Interviewer: A leucine near the very end of the target's chain sits against two heavy-chain side chains of our starting antibody Fv. The target is an HTH iclR-type domain-containing protein from Streptosporangiaceae.

Its sequence is: MSQMSHETFDLSPDQAAVFQAVSQLESSADGPGHLPQIAREAGVGPERARQVLDELTRELGLVIAMDDPRNPDEGPFYRVQSLR

The starting VH and VL are: VH: EVQLQESGPSLVKPSQTLSLTCSVTGDLVSHGISSWIRKFPGNKLEYMGYIMYNGNTSYHPSLKSRISITRDTSKNQYYLQLNSVTTEDTATYYCAREDLEYWGQGTSVTVSS VL: DIVLTQSPATLSVTPGDSVSLSCRASQSVSDELHWYQQKSHESPRLLIKYAAYSASGIPSRFSGSGSGTDFTLSINSVETEDFGMYFCQQTNSWPTTFGGGTKLEIK

Predicted starting complex, target first:
Amino acid sequence: MSQMSHETFDLSPDQAAVFQAVSQLESSADGPGHLPQIAREAGVGPERARQVLDELTRELGLVIAMDDPRNPDEGPFYRVQSLR
Amino acid sequence: EVQLQESGPSLVKPSQTLSLTCSVTGDLVSHGISSWIRKFPGNKLEYMGYIMYNGNTSYHPSLKSRISITRDTSKNQYYLQLNSVTTEDTATYYCAREDLEYWGQGTSVTVSS
Amino acid sequence: DIVLTQSPATLSVTPGDSVSLSCRASQSVSDELHWYQQKSHESPRLLIKYAAYSASGIPSRFSGSGSGTDFTLSINSVETEDFGMYFCQQTNSWPTTFGGGTKLEIK
């Protein structure tokens, strides 16, 4: 039986960095991150981070974008896919 | 608009293999995560397993010896095979995608002599 | 496996009543608890994800709360279209599991 493992995903360096940033921010005291926080944590520019987040959410299914009802103008926040 | 549709036999004999197809429109099976869920008589739901964008699978431990989930990205379909079925496999089978936001209509399968 | 216990098994109400449905986990599932509605002859419909976040297109009368082991789905002013089965699901631990359901029926 295979199990989902982040080390077995064939991610590009930017995809791995952004994925790790999403995971770290989700576990932090400040909670899940929006795009600017994720870009900073991953060490990539905001435009590149947005592109990578689109790949991770839409194409790979490794990240979930969630609406933030308390701050609708700030865009979604992101969490790691809950299947473990 | 994402749509999923299960297809396959409604009656299977014990010891045979149950084979089901999920046809997907409005999204690519080569993306994301594709799942099979079943509901037994008495409203018990069981998450059977999934296949990911890269082809990796995970299966419910109670099924791992007899379940297979595969896909054909050129047909935009994914499949369930359940070997050596018994009457306890009688259930409604659902395919689902995107953290179970999209479900097929379900297909009823009876395992009976 | 994590066992989810839903109570009550059946809840009889009149349209316009407000109700709460309970889901209790055998061990902590953090906030990874999701709620589904299933009406007769229909597929499940995702209502609430991650304990408290509404899925797309879900009426605001549905809300969720809780964390750890004790979770609640609330329906403010039940409408006739709301009758059916409600299931919780945890995704904190593999295998992901569902509760046994609560049937919401007309009194």

How do they meet?

Designer: Every structure and binding effect here is a computed estimate, not a measurement. Numbering runs sequentially along each chain, without an antibody scheme.

That leucine, target L83, rests against VH I33 and Y50. Its target neighbours Q81 and S82 hydrogen-bond to VH D99 and VL T91, respectively. VH also covers target E59, L60 and L62, while VL covers target M66 and F77, and VL D31 forms a salt bridge with target R79.

Interviewer: Is the effect of VH Y53G on affinity positive, negative or null?

Designer: Strongly negative, by prediction. In the parent, meaning the best design so far, this CDR-H2 tyrosine lies against target L60 and L62. With glycine, no reliable binding pose emerges, presumably because those leucines lose their hydrophobic cover. The tyrosine stays.

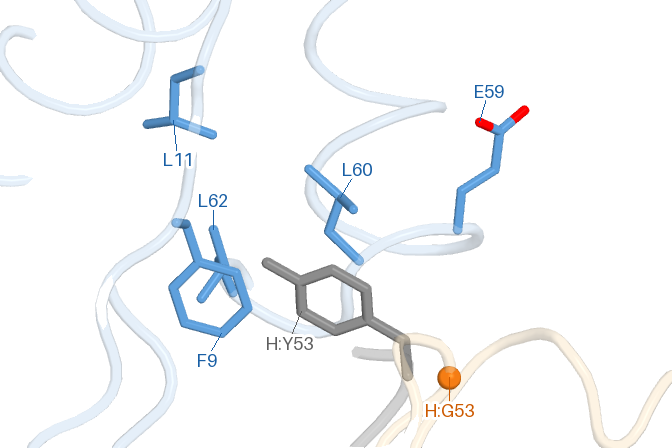
VH Y53G near target L60 and L62, with the old side chain in gray, the new in orange and target residues in blue. Only one of the repeated predictions is pictured each time, with dashes for its possible hydrogen bonds; the description keeps to bonds found in a majority of the models.

Interviewer: Is binding lost with VL E32G?

Designer: Predicted binding declines, so the mutation is dropped. This CDR-L1 glutamate only grazes target R79 and S82. With glycine, the antibody adopts a different pose, where the position brushes target D14. The side chain may help locate the loop, or glycine may make it too flexible.

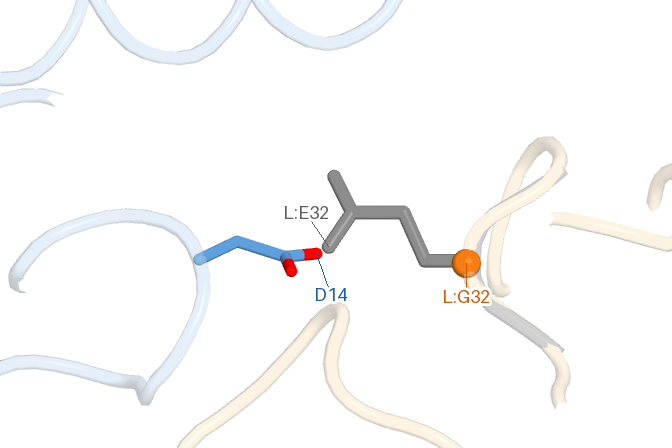
VL E32G near target D14, with the old binder laid onto the new pose.

Interviewer: What consequence does VH M52V have for binding?

Designer: Modelled binding becomes much weaker. The CDR-H2 methionine contacts target M4, whereas the valine variant has no dependable pose. A short, branched side chain probably lacks the reach needed here. The parent is unchanged.

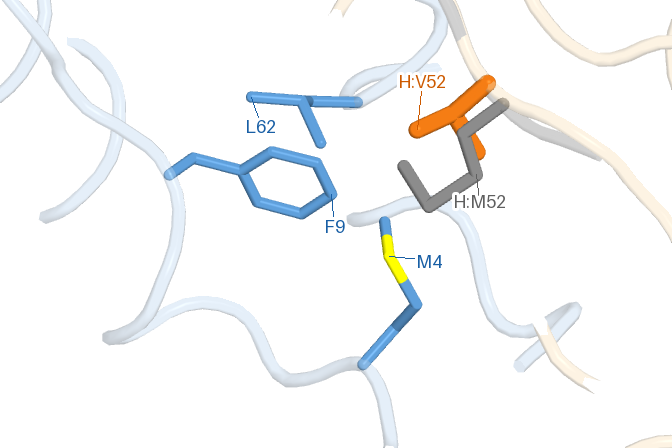
VH M52V with target M4, F9 and L62.

Interviewer: Is VH N54I predicted to strengthen or weaken binding?

Designer: To weaken it greatly, so asparagine stays. This CDR-H2 residue only skims target F9, yet isoleucine leaves the complex without a convincing arrangement. So light a contact doesn't explain the loss. Perhaps the loop needs a backbone shape that asparagine adopts more easily.

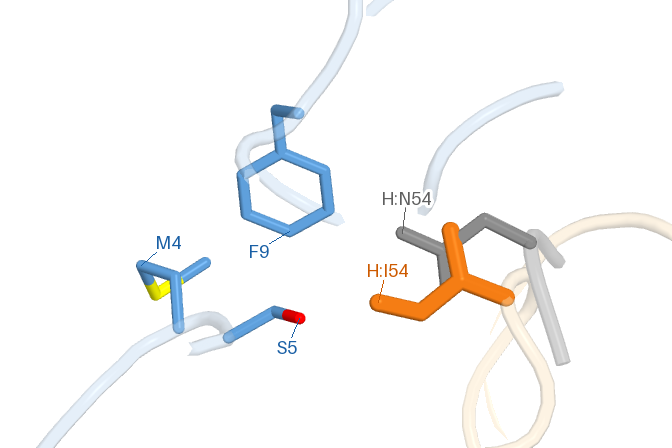
VH N54I with target M4, S5 and F9.

Interviewer: Does VH Y53I make this a weaker binder?

Designer: Yes, a far weaker one in the prediction, and it is discarded. The tyrosine's contact with target L60 and L62 gives way to an uncertain pose. Since isoleucine fails as glycine does, hydrophobicity alone seems insufficient, and the ring's shape or its hydroxyl may matter.

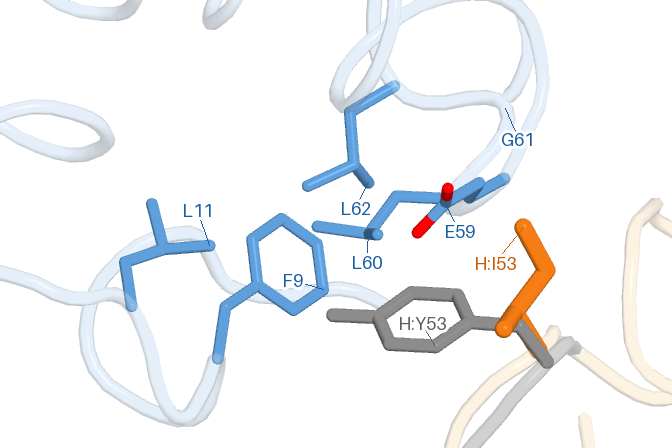
VH Y53I laid onto the earlier design's pose, near target F9, L60 and L62.

Interviewer: Is the effect of VL E32Y positive, negative or null?

Designer: The computed effect is heavily negative. Glutamate sits at the edge of target R79 and S82, and with tyrosine the antibody can't be placed reliably. A rigid ring may be too bulky for that space, although glycine shows that simply shrinking the residue is no help. The parent stands.

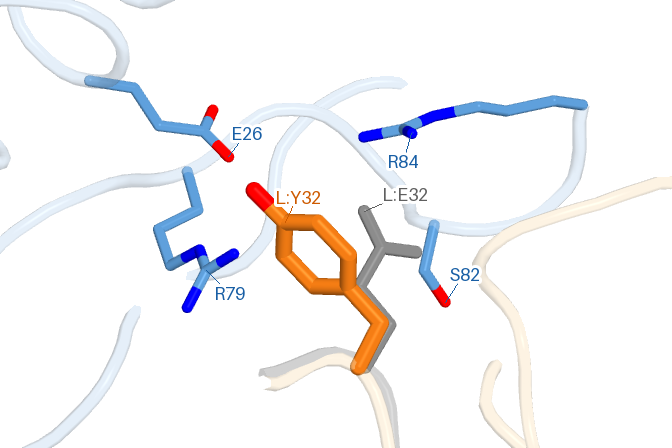
VL E32Y laid onto the earlier design's pose, near target R79, S82 and R84.

Interviewer: Does VL T91I cost any binding?

Designer: Yes, predicted binding falls sharply. The CDR-L3 threonine hydrogen-bonds to target S82, and the isoleucine variant finds no trustworthy pose. Isoleucine keeps the branching but adds bulk and has no hydroxyl, which suggests that the serine needs a small polar partner. Threonine is retained.

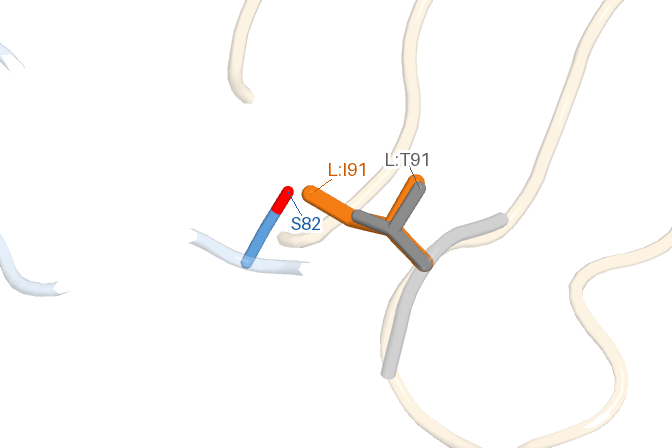
VL T91I laid onto the earlier design's pose, beside target S82.

Interviewer: What does VH I33L do to binding?

Designer: Binding is expected to become much weaker, so isoleucine remains. From CDR-H1 it nestles against target Q81 and L83, while leucine yields no well-defined complex. The two side chains are isomers, so the likely issue is where they branch and how that fits the target's tail.

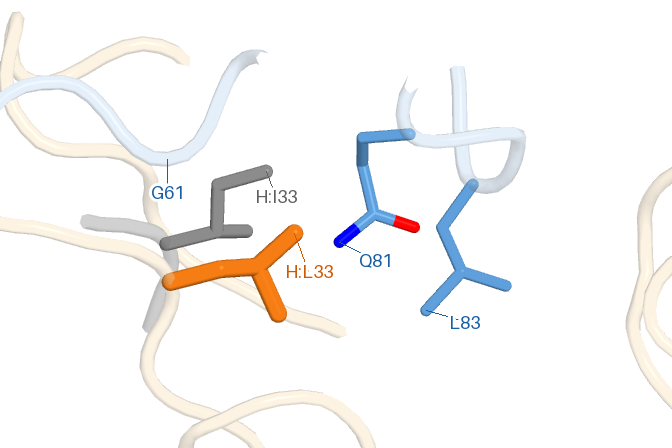
VH I33L with target G61, Q81 and L83.

Interviewer: Should we expect VH G32Y to strengthen or weaken binding?

Designer: The prediction is that it weakens it severely. This CDR-H1 glycine makes a backbone-to-backbone hydrogen bond with target E59, and with tyrosine no credible pose appears. Such a close approach to the target's helix probably leaves no room for a ring. Glycine is kept.

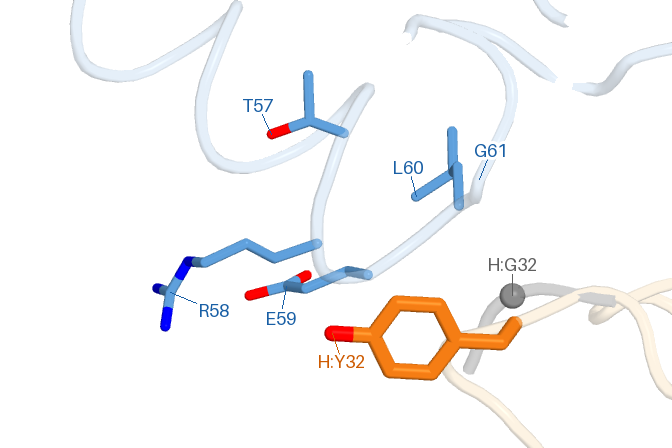
VH G32Y laid onto the earlier design's pose, near target R58, E59 and L60.

Interviewer: Can you tell me whether VL Y53S gives a weaker binder?

Designer: Yes, weaker as modelled. This CDR-L2 tyrosine lies across target M66 and F77, whereas serine scarcely reaches the methionine. VH N54 gains a hydrogen bond to target D10, but that apparently doesn't repay the lost hydrophobic contact. The starting design remains the parent.

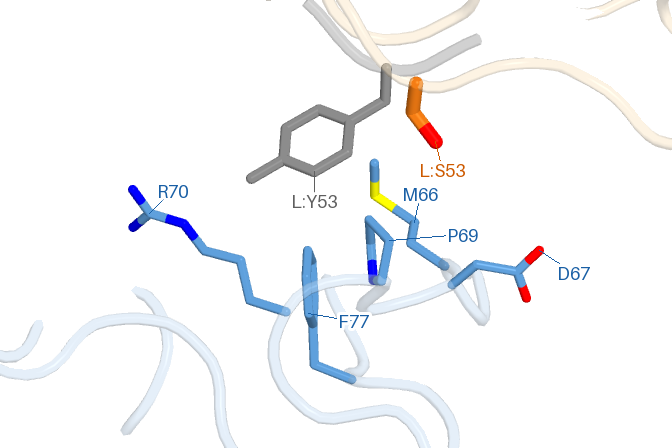
VL Y53S with target M66, P69 and F77.

Interviewer: Is VH M52R positive, negative or null for affinity?

Designer: Positive, by prediction, and it becomes the new parent. Where methionine touches target M4, arginine lies against target F9 and hydrogen-bonds to the backbone of target L83. It has the length and flexibility that valine lacks, and its polar tip can donate to a backbone oxygen. That combination plausibly helps secure the target's tail.

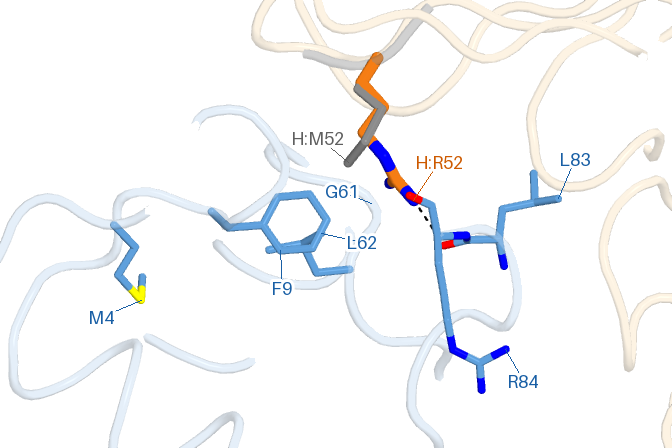
VH M52R with target M4, F9 and L83.

Interviewer: With that arginine in place, is binding lost with VL N92D?

Designer: No, predicted binding is about the same. Neither asparagine nor aspartate keeps a steady contact with the target from this CDR-L3 position. VL E32 gains a salt bridge to target R79, but with no clear overall benefit, so the mutation isn't carried forward.

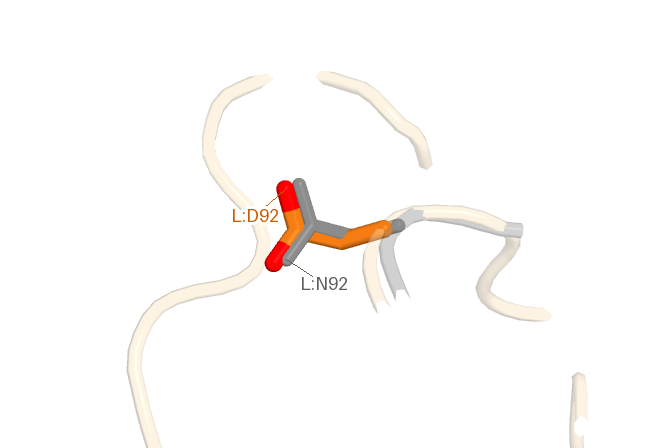
VL N92D, with no target residue close enough to be drawn.

Interviewer: What consequence does VL E32K have?

Designer: Computed binding becomes stronger, and the mutation joins VH M52R in the parent. Going into this round, the glutamate hydrogen-bonds to target S82. Lysine instead rests along that serine, and the framework residue VL K49 gains contact with target M66.

The new lysine also lies near target R84, a like charge, so simple charge pairing doesn't explain the gain. Given the earlier glycine and tyrosine results, I infer that the position suits a long, flexible side chain.

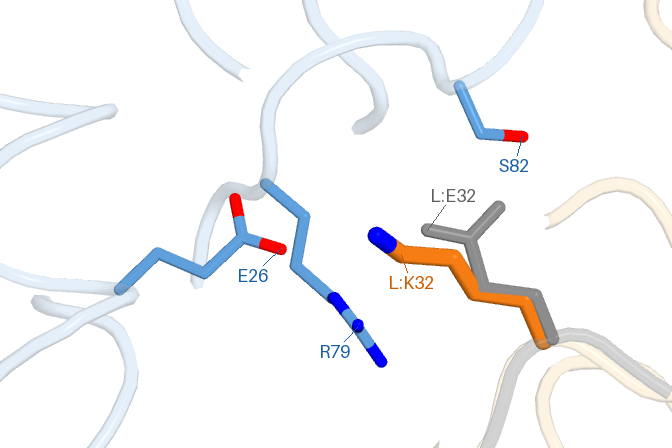
VL E32K with target E26, R79 and S82.

Interviewer: Is VH R52Y predicted to strengthen or weaken binding?

Designer: To weaken it by a wide margin, so arginine stays. Its contact with target F9 and its bond to the target L83 backbone disappear, and tyrosine only brushes target L60, L62 and R84. VL W94 also loses its contact with target L83.

VL Y50 picks up contact with target S82, including a bond to its backbone, and VL K32 is no longer close to target R84, but these changes evidently don't compensate. Like valine, a ring seems a poor substitute for a flexible chain here.

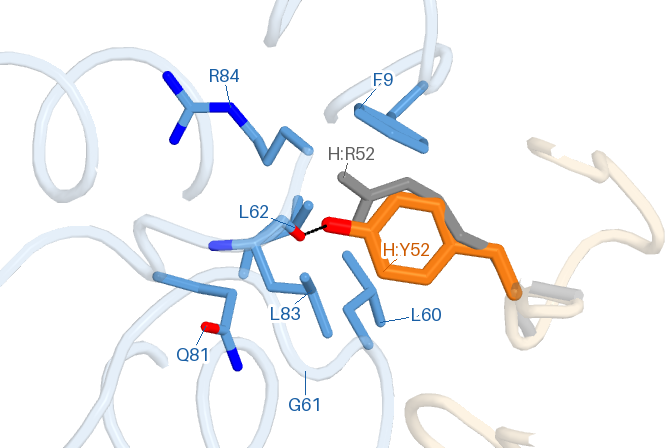
VH R52Y with target F9, L60, L62, L83 and R84.

Interviewer: Would VH Y50H make the binder weaker?

Designer: Not weaker, just about equivalent in the prediction. At this CDR-H2 position, both rings sit against target L83 and hydrogen-bond to the backbone of target R84, which probably explains the tolerance.

The neighbours do rearrange. VH R52 moves its hydrogen bond from the backbone of target L83 to that of R84, and both VH R52 and Y53 lose their packing against target F9. VH Y53 gains a hydrogen bond to target D10, and VL T91 settles against target S82. With no net advantage, the parent keeps tyrosine.

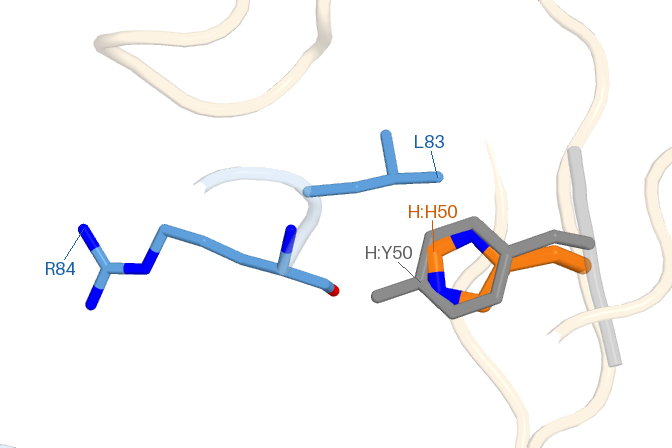
VH Y50H with target L83 and R84.

Interviewer: Which design comes out best overall?

Designer: The one carrying VH M52R and VL E32K. It is predicted to bind far better than the start, and its interface is modelled with confidence.

Its sequence is: VH: EVQLQESGPSLVKPSQTLSLTCSVTGDLVSHGISSWIRKFPGNKLEYMGYIRYNGNTSYHPSLKSRISITRDTSKNQYYLQLNSVTTEDTATYYCAREDLEYWGQGTSVTVSS VL: DIVLTQSPATLSVTPGDSVSLSCRASQSVSDKLHWYQQKSHESPRLLIKYAAYSASGIPSRFSGSGSGTDFTLSINSVETEDFGMYFCQQTNSWPTTFGGGTKLEIK

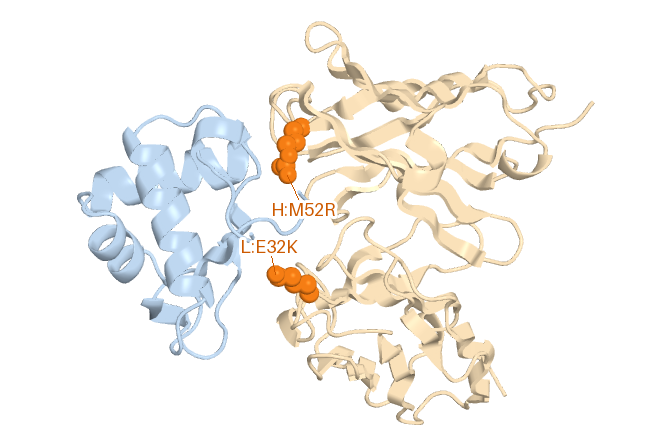
The whole final complex, with the target in pale blue, the binder in pale orange and the VH M52R and VL E32K side chains as orange spheres.

Interviewer: So what does this target want from a binder?

Designer: The predictions favor a close grip on its tail, from Q81 to R84. Target L83 is surrounded by VH I33, VL W94 and a hydrogen-bonding ring at VH 50, either tyrosine or histidine. Its backbone takes a bond from a long, flexible donor, arginine at VH 52. Target S82 suits a small polar residue at VL 91 and a long, flexible one at VL 32, where lysine does best of those tried. VH D99 and VL D31 pair with target Q81 and R79, though no round tests them.

On either side, the predictions favor tyrosines over hydrophobic patches: VH Y53 on target F9, L60 and L62, and VL Y53 on target M66, P69 and F77. They also favor keeping VH G32 against the backbone of target E59, and keeping VH N54 despite its light contact.

They argue against trading either of those tyrosines for a smaller, nonaromatic residue, putting tyrosine at VH 32, VH 52 or VL 32, shortening VH 52 or VL 32, and replacing polar VH N54 or VL T91 with isoleucine. Even leucine for isoleucine at VH 33 is predicted to be costly, so shape appears to matter here as much as chemical class.